A binder that sits on a surface of strands and loops must cover exposed nonpolar side chains while compensating nearby polar groups for the water they lose. This was the problem posed by a lambda phage protein from Shewanella, whose sequence here may represent a single domain. All structures and binding outcomes below were computed rather than measured.

Target sequence: MPSKEIKTIGTDEYVSVNQLYNIPVGTAFNIQVQFMYGVRAHFGASKPPVETVAYRIIPALLTELYYVEQGSEELFLLGHAAPAHIQVEV

Starting nanobody (VHH): QVQLQESGGGLVQPGGSLRLSCAASGRISSDNSMSWFRQAPGKEREFVAVAPSNTDKRFYADSVQGRFTVSRDDAKNTVYLQMNSLKPEDTAVYYCAILDFDEDGNPSLYWGQGTQVTVSS

Here is the predicted structure of the unmutated complex.
Amino acid sequence: MPSKEIKTIGTDEYVSVNQLYNIPVGTAFNIQVQFMYGVRAHFGASKPPVETVAYRIIPALLTELYYVEQGSEELFLLGHAAPAHIQVEV
Amino acid sequence: QVQLQESGGGLVQPGGSLRLSCAASGRISSDNSMSWFRQAPGKEREFVAVAPSNTDKRFYADSVQGRFTVSRDDAKNTVYLQMNSLKPEDTAVYYCAILDFDEDGNPSLYWGQGTQVTVSS
Repeated sequence: MPSKEIKTIGTDEYVSVNQLYNIPVGTAFNIQVQFMYGVRAHFGASKPPVETVAYRIIPALLTELYYVEQGSEELFLLGHAAPAHIQVEV
Repeated sequence: QVQLQESGGGLVQPGGSLRLSCAASGRISSDNSMSWFRQAPGKEREFVAVAPSNTDKRFYADSVQGRFTVSRDDAKNTVYLQMNSLKPEDTAVYYCAILDFDEDGNPSLYWGQGTQVTVSS
């Protein structure tokens, strides 16, 4: 299946992947975090503040995909120490 | 196959300006991301600026925000970094990087050899 357009996630505010790619919340998809260092990932009902400690790191791995399970909450991303380029497969 | 050539580095006094250029030779797709990194002696390479091809938004490290401007000339496959109000802490080797995406979205990452910028009295 063709990949969705590459998007850039900055460091100023969390961005919803579901909104960015028009993916319904709960839909399973794959993310590739390509460059620079990775992203901070927060699953939740709303956009968290930049200061949240409630996140995990998805590292930048040019050849690997991170799987978001069916039934997952909305995914918010922030560039970790630098902007990150991402791509999804639905 | 893609080769990157940086130019424009040099010695400059604090408060001065420099303009870096990085030209890509070889074929890159219309879907790419052109960026600048820097590495000071004894430190890890750090992000400076990025200019994706599919948006006019430009992104910067906090330490250079408001002082540096990244731009691109797609007809020449060239990315620029205008560096203003330079400080001694900007002293580093500056590297150009291009992340190129093929029609299937597969990325390839290319690095330049670097150009030295020295900000000193």

Residues were numbered sequentially along each chain, without an antibody scheme. In the starting model, binder framework residues F37, F47 and W111 gathered around the target's hydrophobic stretch of F35, M36 and Y37. Among the binding loops, CDR1 met target H85, CDR2 lay against I6, T8, G10, M36 and P83, and CDR3 reached I6, Q34, F35, L62 and H85. Each mutant was made from, and compared with, the best design so far, called the current lead.

## Mutant 1: S35V

The change S35V was predicted to destabilize binding. Binder S35, in CDR1, had only grazed target F35 and M36. Valine might seem to suit such nonpolar neighbours, but it also replaces a hydroxyl with a bulkier, branched group. The mutant could not be placed reliably on the target, leaving the cause uncertain.

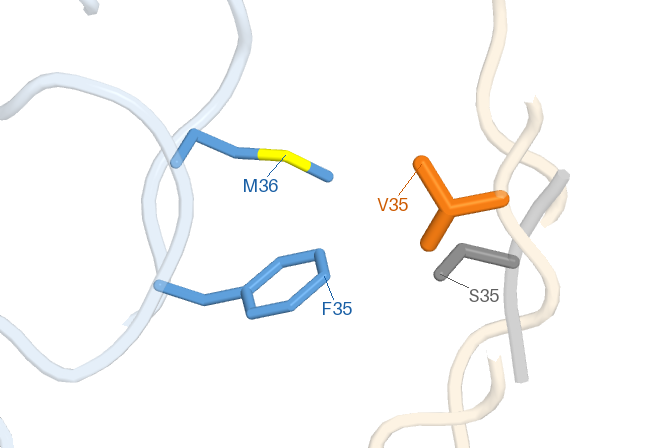
S35V near target F35 and M36, with the old side chain in gray, the new one in orange and target residues in blue. The close-ups each come from a single predicted structure, whose polar contacts are dashed; the text follows the consensus of the predictions, so the two can differ.

## Mutant 2: S35R/V50A

In the model, S35R/V50A rendered the binder less sticky toward the target. Arginine brought a long, charged side chain to a position beside target F35 and M36, while alanine shortened one that had rested against target M36 and P83. Either could have been costly, and no dependable complex emerged to distinguish them.

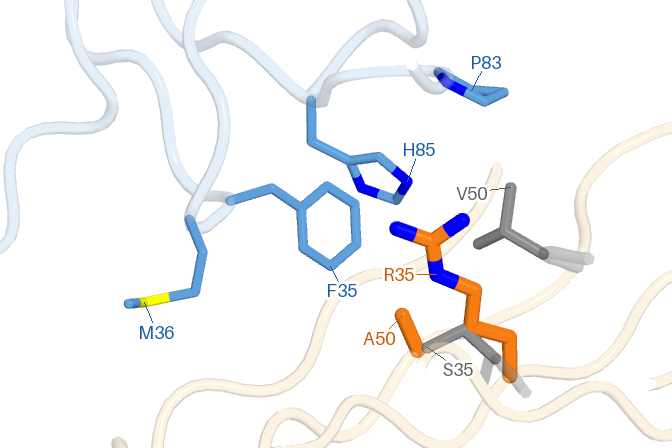
S35R/V50A with target F35, M36, P83 and H85.

## Mutant 3: S35F/N54H

Relative to the current lead, S35F/N54H gave a poorer predicted binder. An aromatic ring replaced the small serine, and histidine replaced a CDR2 asparagine that had hydrogen-bonded to the backbone of target I6. The bound arrangement was uncertain, and neither change could be blamed alone.

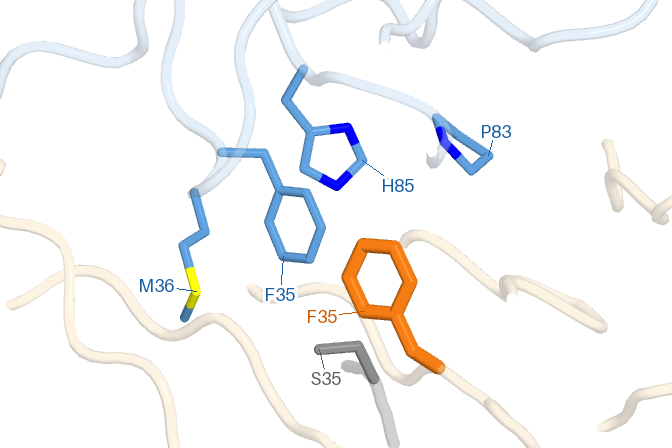
S35F with target F35, M36, P83 and H85.

## Mutant 4: P107A

For computed binding, P107A was harmful. In CDR3, the proline had leaned on target L62. Alanine offers less nonpolar surface and frees the backbone, so the loss may have involved both packing and loop shape, although the mutant yielded no trustworthy structure to confirm this.

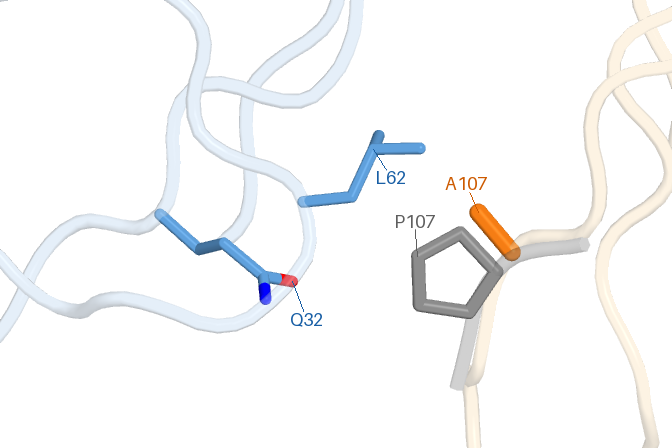
P107A with target Q32 and L62.

## Mutant 5: L109S

The binder was altered by L109S, and its predicted grip loosened. This CDR3 leucine had helped to cover the ring of target F35. No reliable pose was found with serine, but a short polar side chain would plausibly leave that ring less well buried.

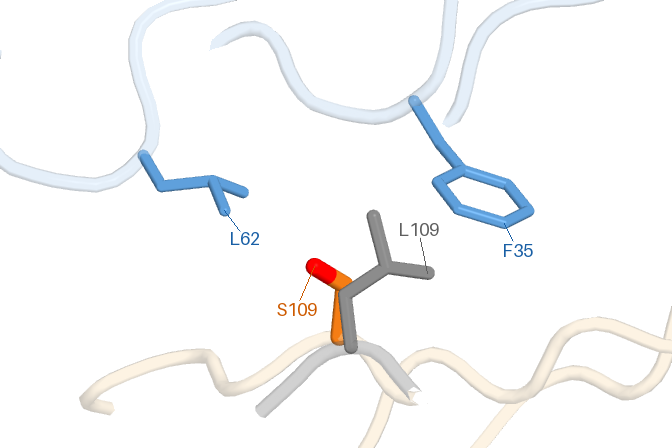
L109S with target F35 and L62.

## Mutant 6: S35V/P107S

The pair S35V/P107S was computed to be destabilizing for binding. It repeated the valine near target F35 and M36 and removed the proline that had met target L62. The complex was poorly defined, and since S35V had already fared badly alone, the serine's share was unknown. The starting design remained the current lead.

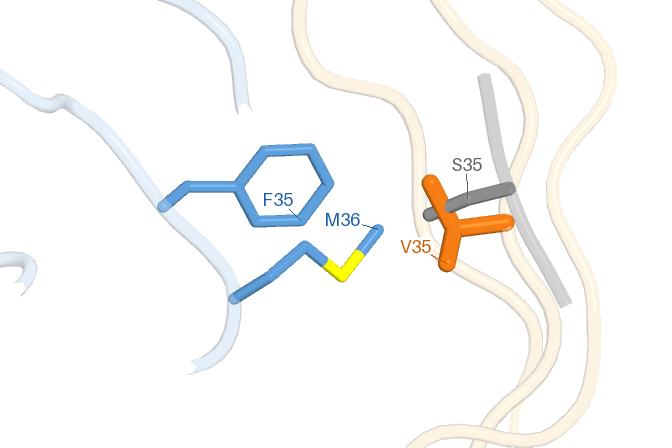
The S35V change of this pair, with target F35 and M36.

## Mutant 7: N54D/F59Y

Together, N54D/F59Y made the modelled binder stickier toward the target, and both changes were carried forward. Where binder N54 had bonded to the backbone of target I6, D54 lay against target T8 and hydrogen-bonded to its backbone and side chain. A carboxylate is well suited to accepting from a backbone NH and a threonine hydroxyl together.

Binder Y59 kept the phenylalanine's packing with target G10 and P83, but not with T8. Elsewhere, binder K57 gained a salt bridge to target D12, binder G105 a backbone hydrogen bond to target Q87, and binder P107 contact with target Q34. This mutant alone could not apportion the credit.

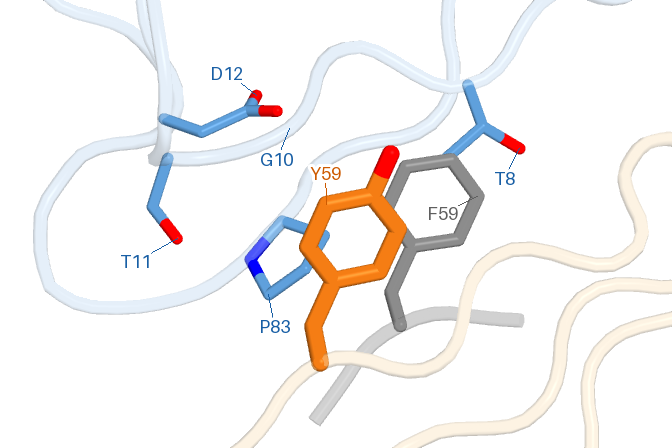
F59Y with target T8, G10, T11, D12 and P83.

## Mutant 8: R58T

Compared with the current lead, R58T produced a far better predicted binder, and it was retained. Neither arginine nor threonine at this CDR2 position touched the target persistently. Binder Y59 now reached target T8, and binder P107 extended to target Q32 and T63, while the contacts of binder L99 with target F35 and binder G105 with target Q87 disappeared. These shifts did not readily explain so large a gain, which may have arisen indirectly through loop conformation or charge.

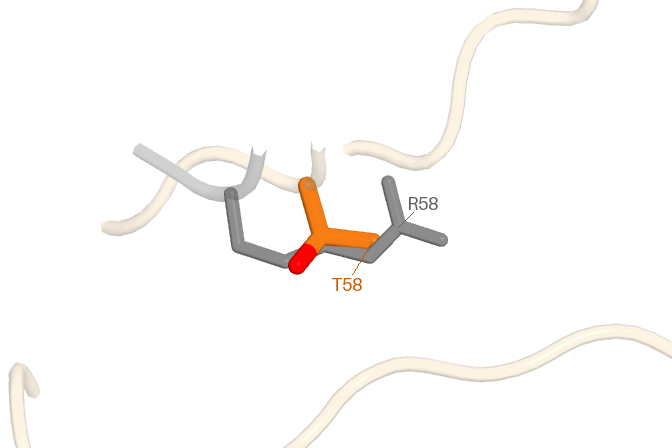
R58T, with no target residue close enough to be drawn.

## Mutant 9: D54R

D54R was very harmful to predicted binding. In the current lead, the aspartate had nestled against target I6 and K7 and hydrogen-bonded to T8. Arginine cannot accept those bonds and would bring positive charge toward target K7. That explanation remained an inference, because the mutant had no credible bound structure.

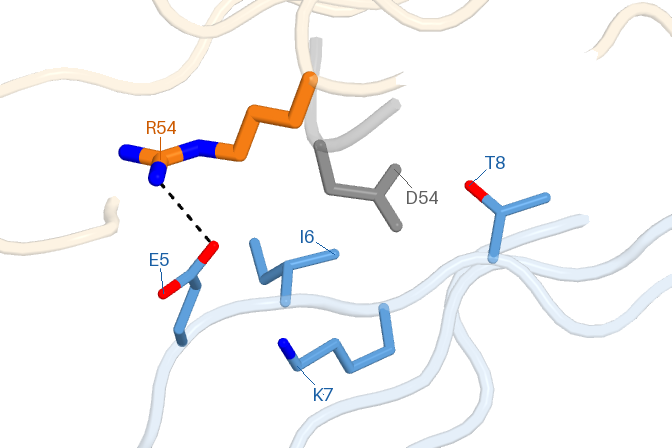
D54R with target E5, I6, K7 and T8.

## Mutant 10: F101Y

With F101Y, the binder's modelled grip stayed about as it was, and the change was not kept. In CDR3, F101 had packed against target I6, Q34 and Q87. Tyrosine preserved these contacts and added a hydrogen bond to Q34, which perhaps only repaid the cost of removing its hydroxyl from water.

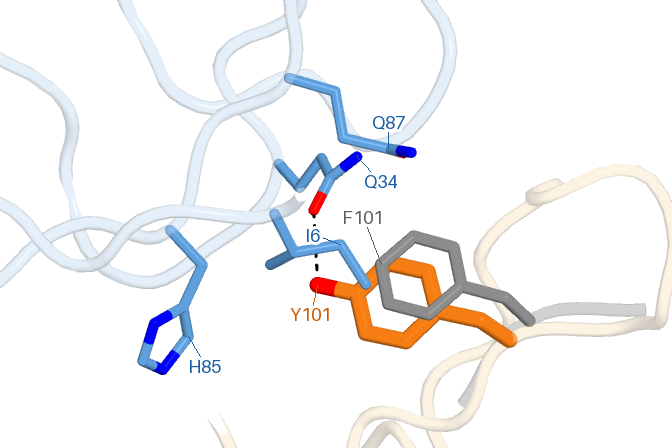
F101Y with target I6, Q34, H85 and Q87.

## Mutant 11: P107G

The prediction for P107G was a large destabilization of binding. By this stage the proline had been seated among target Q32, Q34, L62 and T63, whereas glycine offered only a backbone hydrogen bond to Q34. Binder F101 also lost target Q34, and binder L109 lost target L62. New contacts, including binder L99 with target F35, did not compensate. As with alanine, the result suggested that the proline ring both filled this patch and steadied CDR3.

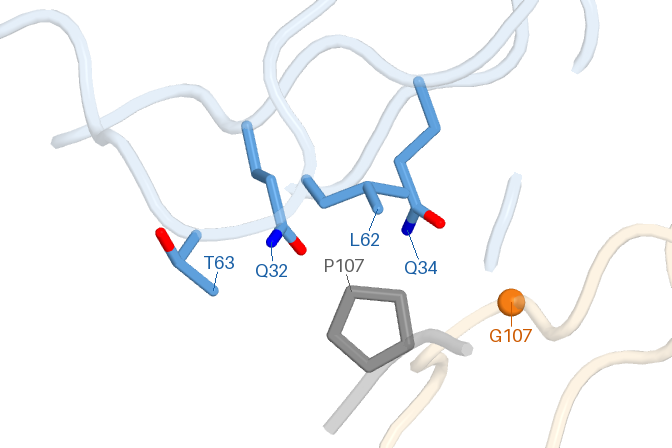
P107G with target Q32, Q34, L62 and T63.

## Mutant 12: D54I/L99F

D54I/L99F left the binder far less sticky in the prediction. The isoleucine side chain could not reproduce the aspartate's hydrogen bonds to target T8, and phenylalanine enlarged a CDR3 residue that had touched target H85. Lost polar pairing and crowding were both plausible, but the changes came together and no convincing complex was obtained.

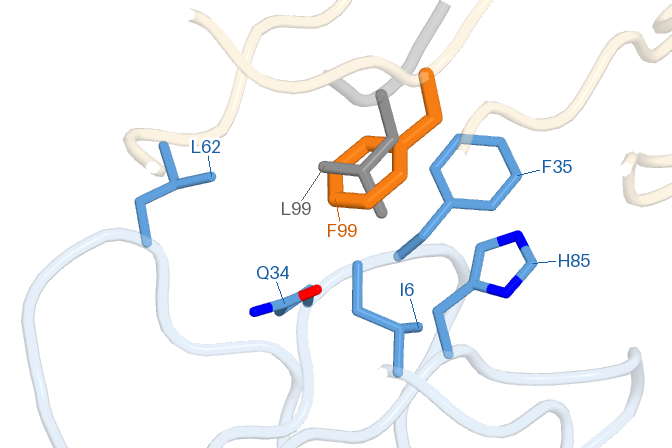
L99F with target I6, Q34, F35, L62 and H85.

## Mutant 13: S35L

Against the current lead, S35L made a far poorer predicted binder. Leucine did pack against target F35 and M36, which serine had scarcely reached, and binder L99 and F101 gained contact with target F35 and H85, respectively. However, binder S33 and P52 lost their packing against target H85, as did binder F37 against target Y37. Added bulk at position 35 probably disturbed the surrounding fit, a reading consistent with the valine, arginine and phenylalanine mutants.

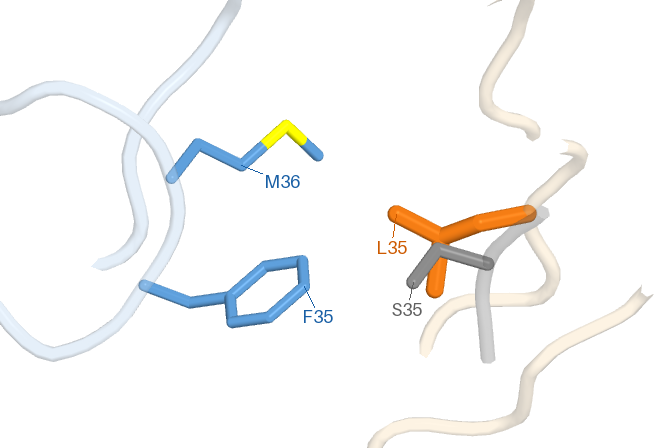
S35L with target F35 and M36.

## Mutant 14: F101E

For modelled binding, F101E was detrimental. Glutamate hydrogen-bonded to target Q87 but gave up the ring's packing against target I6, Q34 and Q87. Although binder D31 picked up target I6, binder P107 lost target T63 and binder L109 lost target L62. The new bond probably could not pay for both the lost packing and the partial burial of a charge.

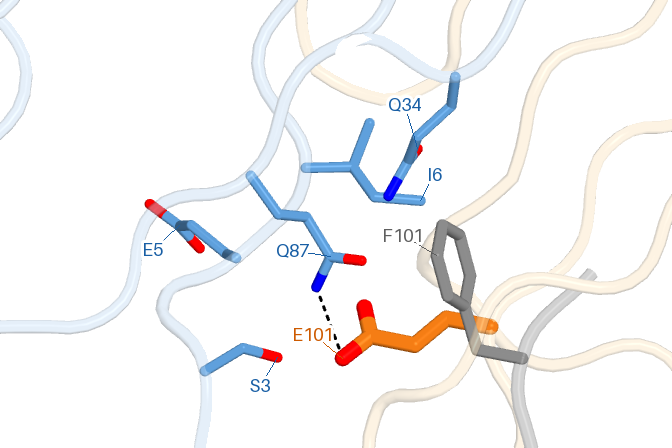
F101E with target S3, E5, I6, Q34 and Q87.

## Mutant 15: Y59F

The reversion Y59F left the predicted grip essentially unchanged, so tyrosine stayed. Both rings lay against target T8, G10 and P83, and the hydroxyl appeared dispensable. This pointed to N54D as the likelier source of the gain in mutant 7, though the comparison was now made with R58T present.

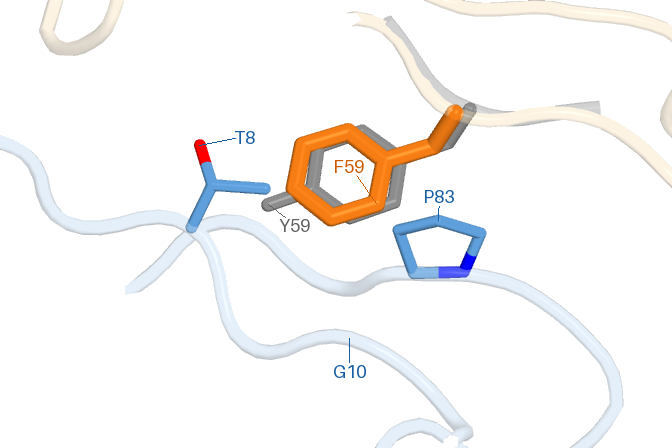
Y59F with target T8, G10 and P83.

## Mutant 16: F101Q

F101Q was predicted to stabilize binding, and this mutant became the current lead. Glutamine kept the contact with target I6 and hydrogen-bonded to target Q34 and Q87, against which phenylalanine had merely packed. A neutral amide can both donate and accept, which probably suited these glutamines without the desolvation cost of glutamate. In addition, binder D31 met target E5 and bonded to the backbone of target I6, while binder D54 regained packing with target T8.

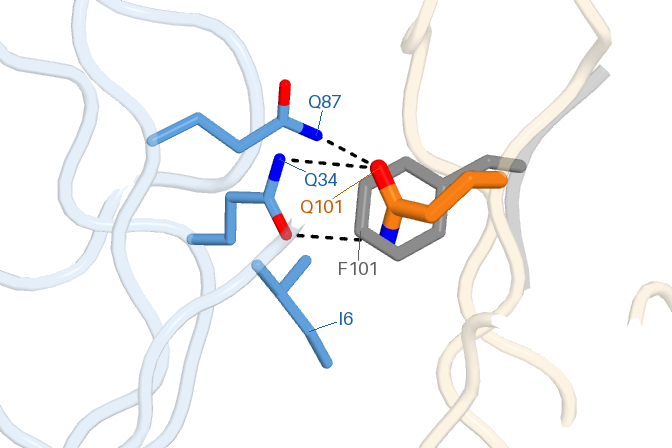
F101Q with target I6, Q34 and Q87.

## Mutant 17: Q101N

Relative to the current lead, Q101N gave a roughly equivalent predicted binder, and glutamine was kept. Asparagine likewise touched target I6 and hydrogen-bonded to target Q34 and Q87, although binder P52 lost contact with target H85. The amide group thus seemed to matter more than the exact length of its side chain.

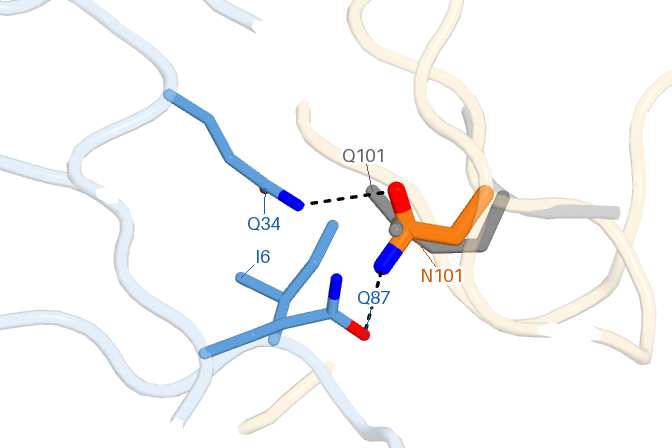
Q101N with target I6, Q34 and Q87.

## What the predictions favored

The best design overall carried N54D/R58T/F59Y/F101Q. It was predicted to bind far better than the starting nanobody, with a confidently modelled interface.

Final sequence: QVQLQESGGGLVQPGGSLRLSCAASGRISSDNSMSWFRQAPGKEREFVAVAPSDTDKTYYADSVQGRFTVSRDDAKNTVYLQMNSLKPEDTAVYYCAILDQDEDGNPSLYWGQGTQVTVSS

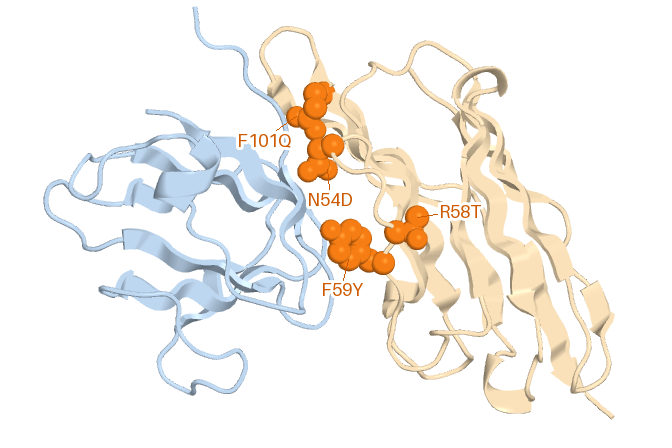
The whole final complex, with the target in pale blue, the binder in pale orange and side chains that differ from the start as orange spheres.

The predictions favored a hydrophobic centre, in which binder F37, F47, V50, L99, L109 and W111 covered the target surface formed by F35, M36, Y37 and P83. Of these binder residues, only L109 was changed alone. Beside this centre, proline was preferred at binder position 107, against target Q32, Q34, L62 and T63, and either phenylalanine or tyrosine served at 59, over target T8 and P83.

At the polar margins, the predictions favored matched hydrogen-bonding partners: aspartate at binder position 54 for target T8, and a neutral amide at 101 for target Q34 and Q87. Binder S33 and K57 paired with target H85 and D12, respectively, but were never varied. Threonine was strongly preferred to arginine at binder position 58, for reasons the contacts left unclear.

The changes to avoid in the binder, by these predictions, were enlarging S35, removing the ring of P107, shortening L109 to serine, and placing arginine at 54 or glutamate at 101. Added contact was no guarantee of better predicted binding, particularly when neighbouring residues lost their own fit.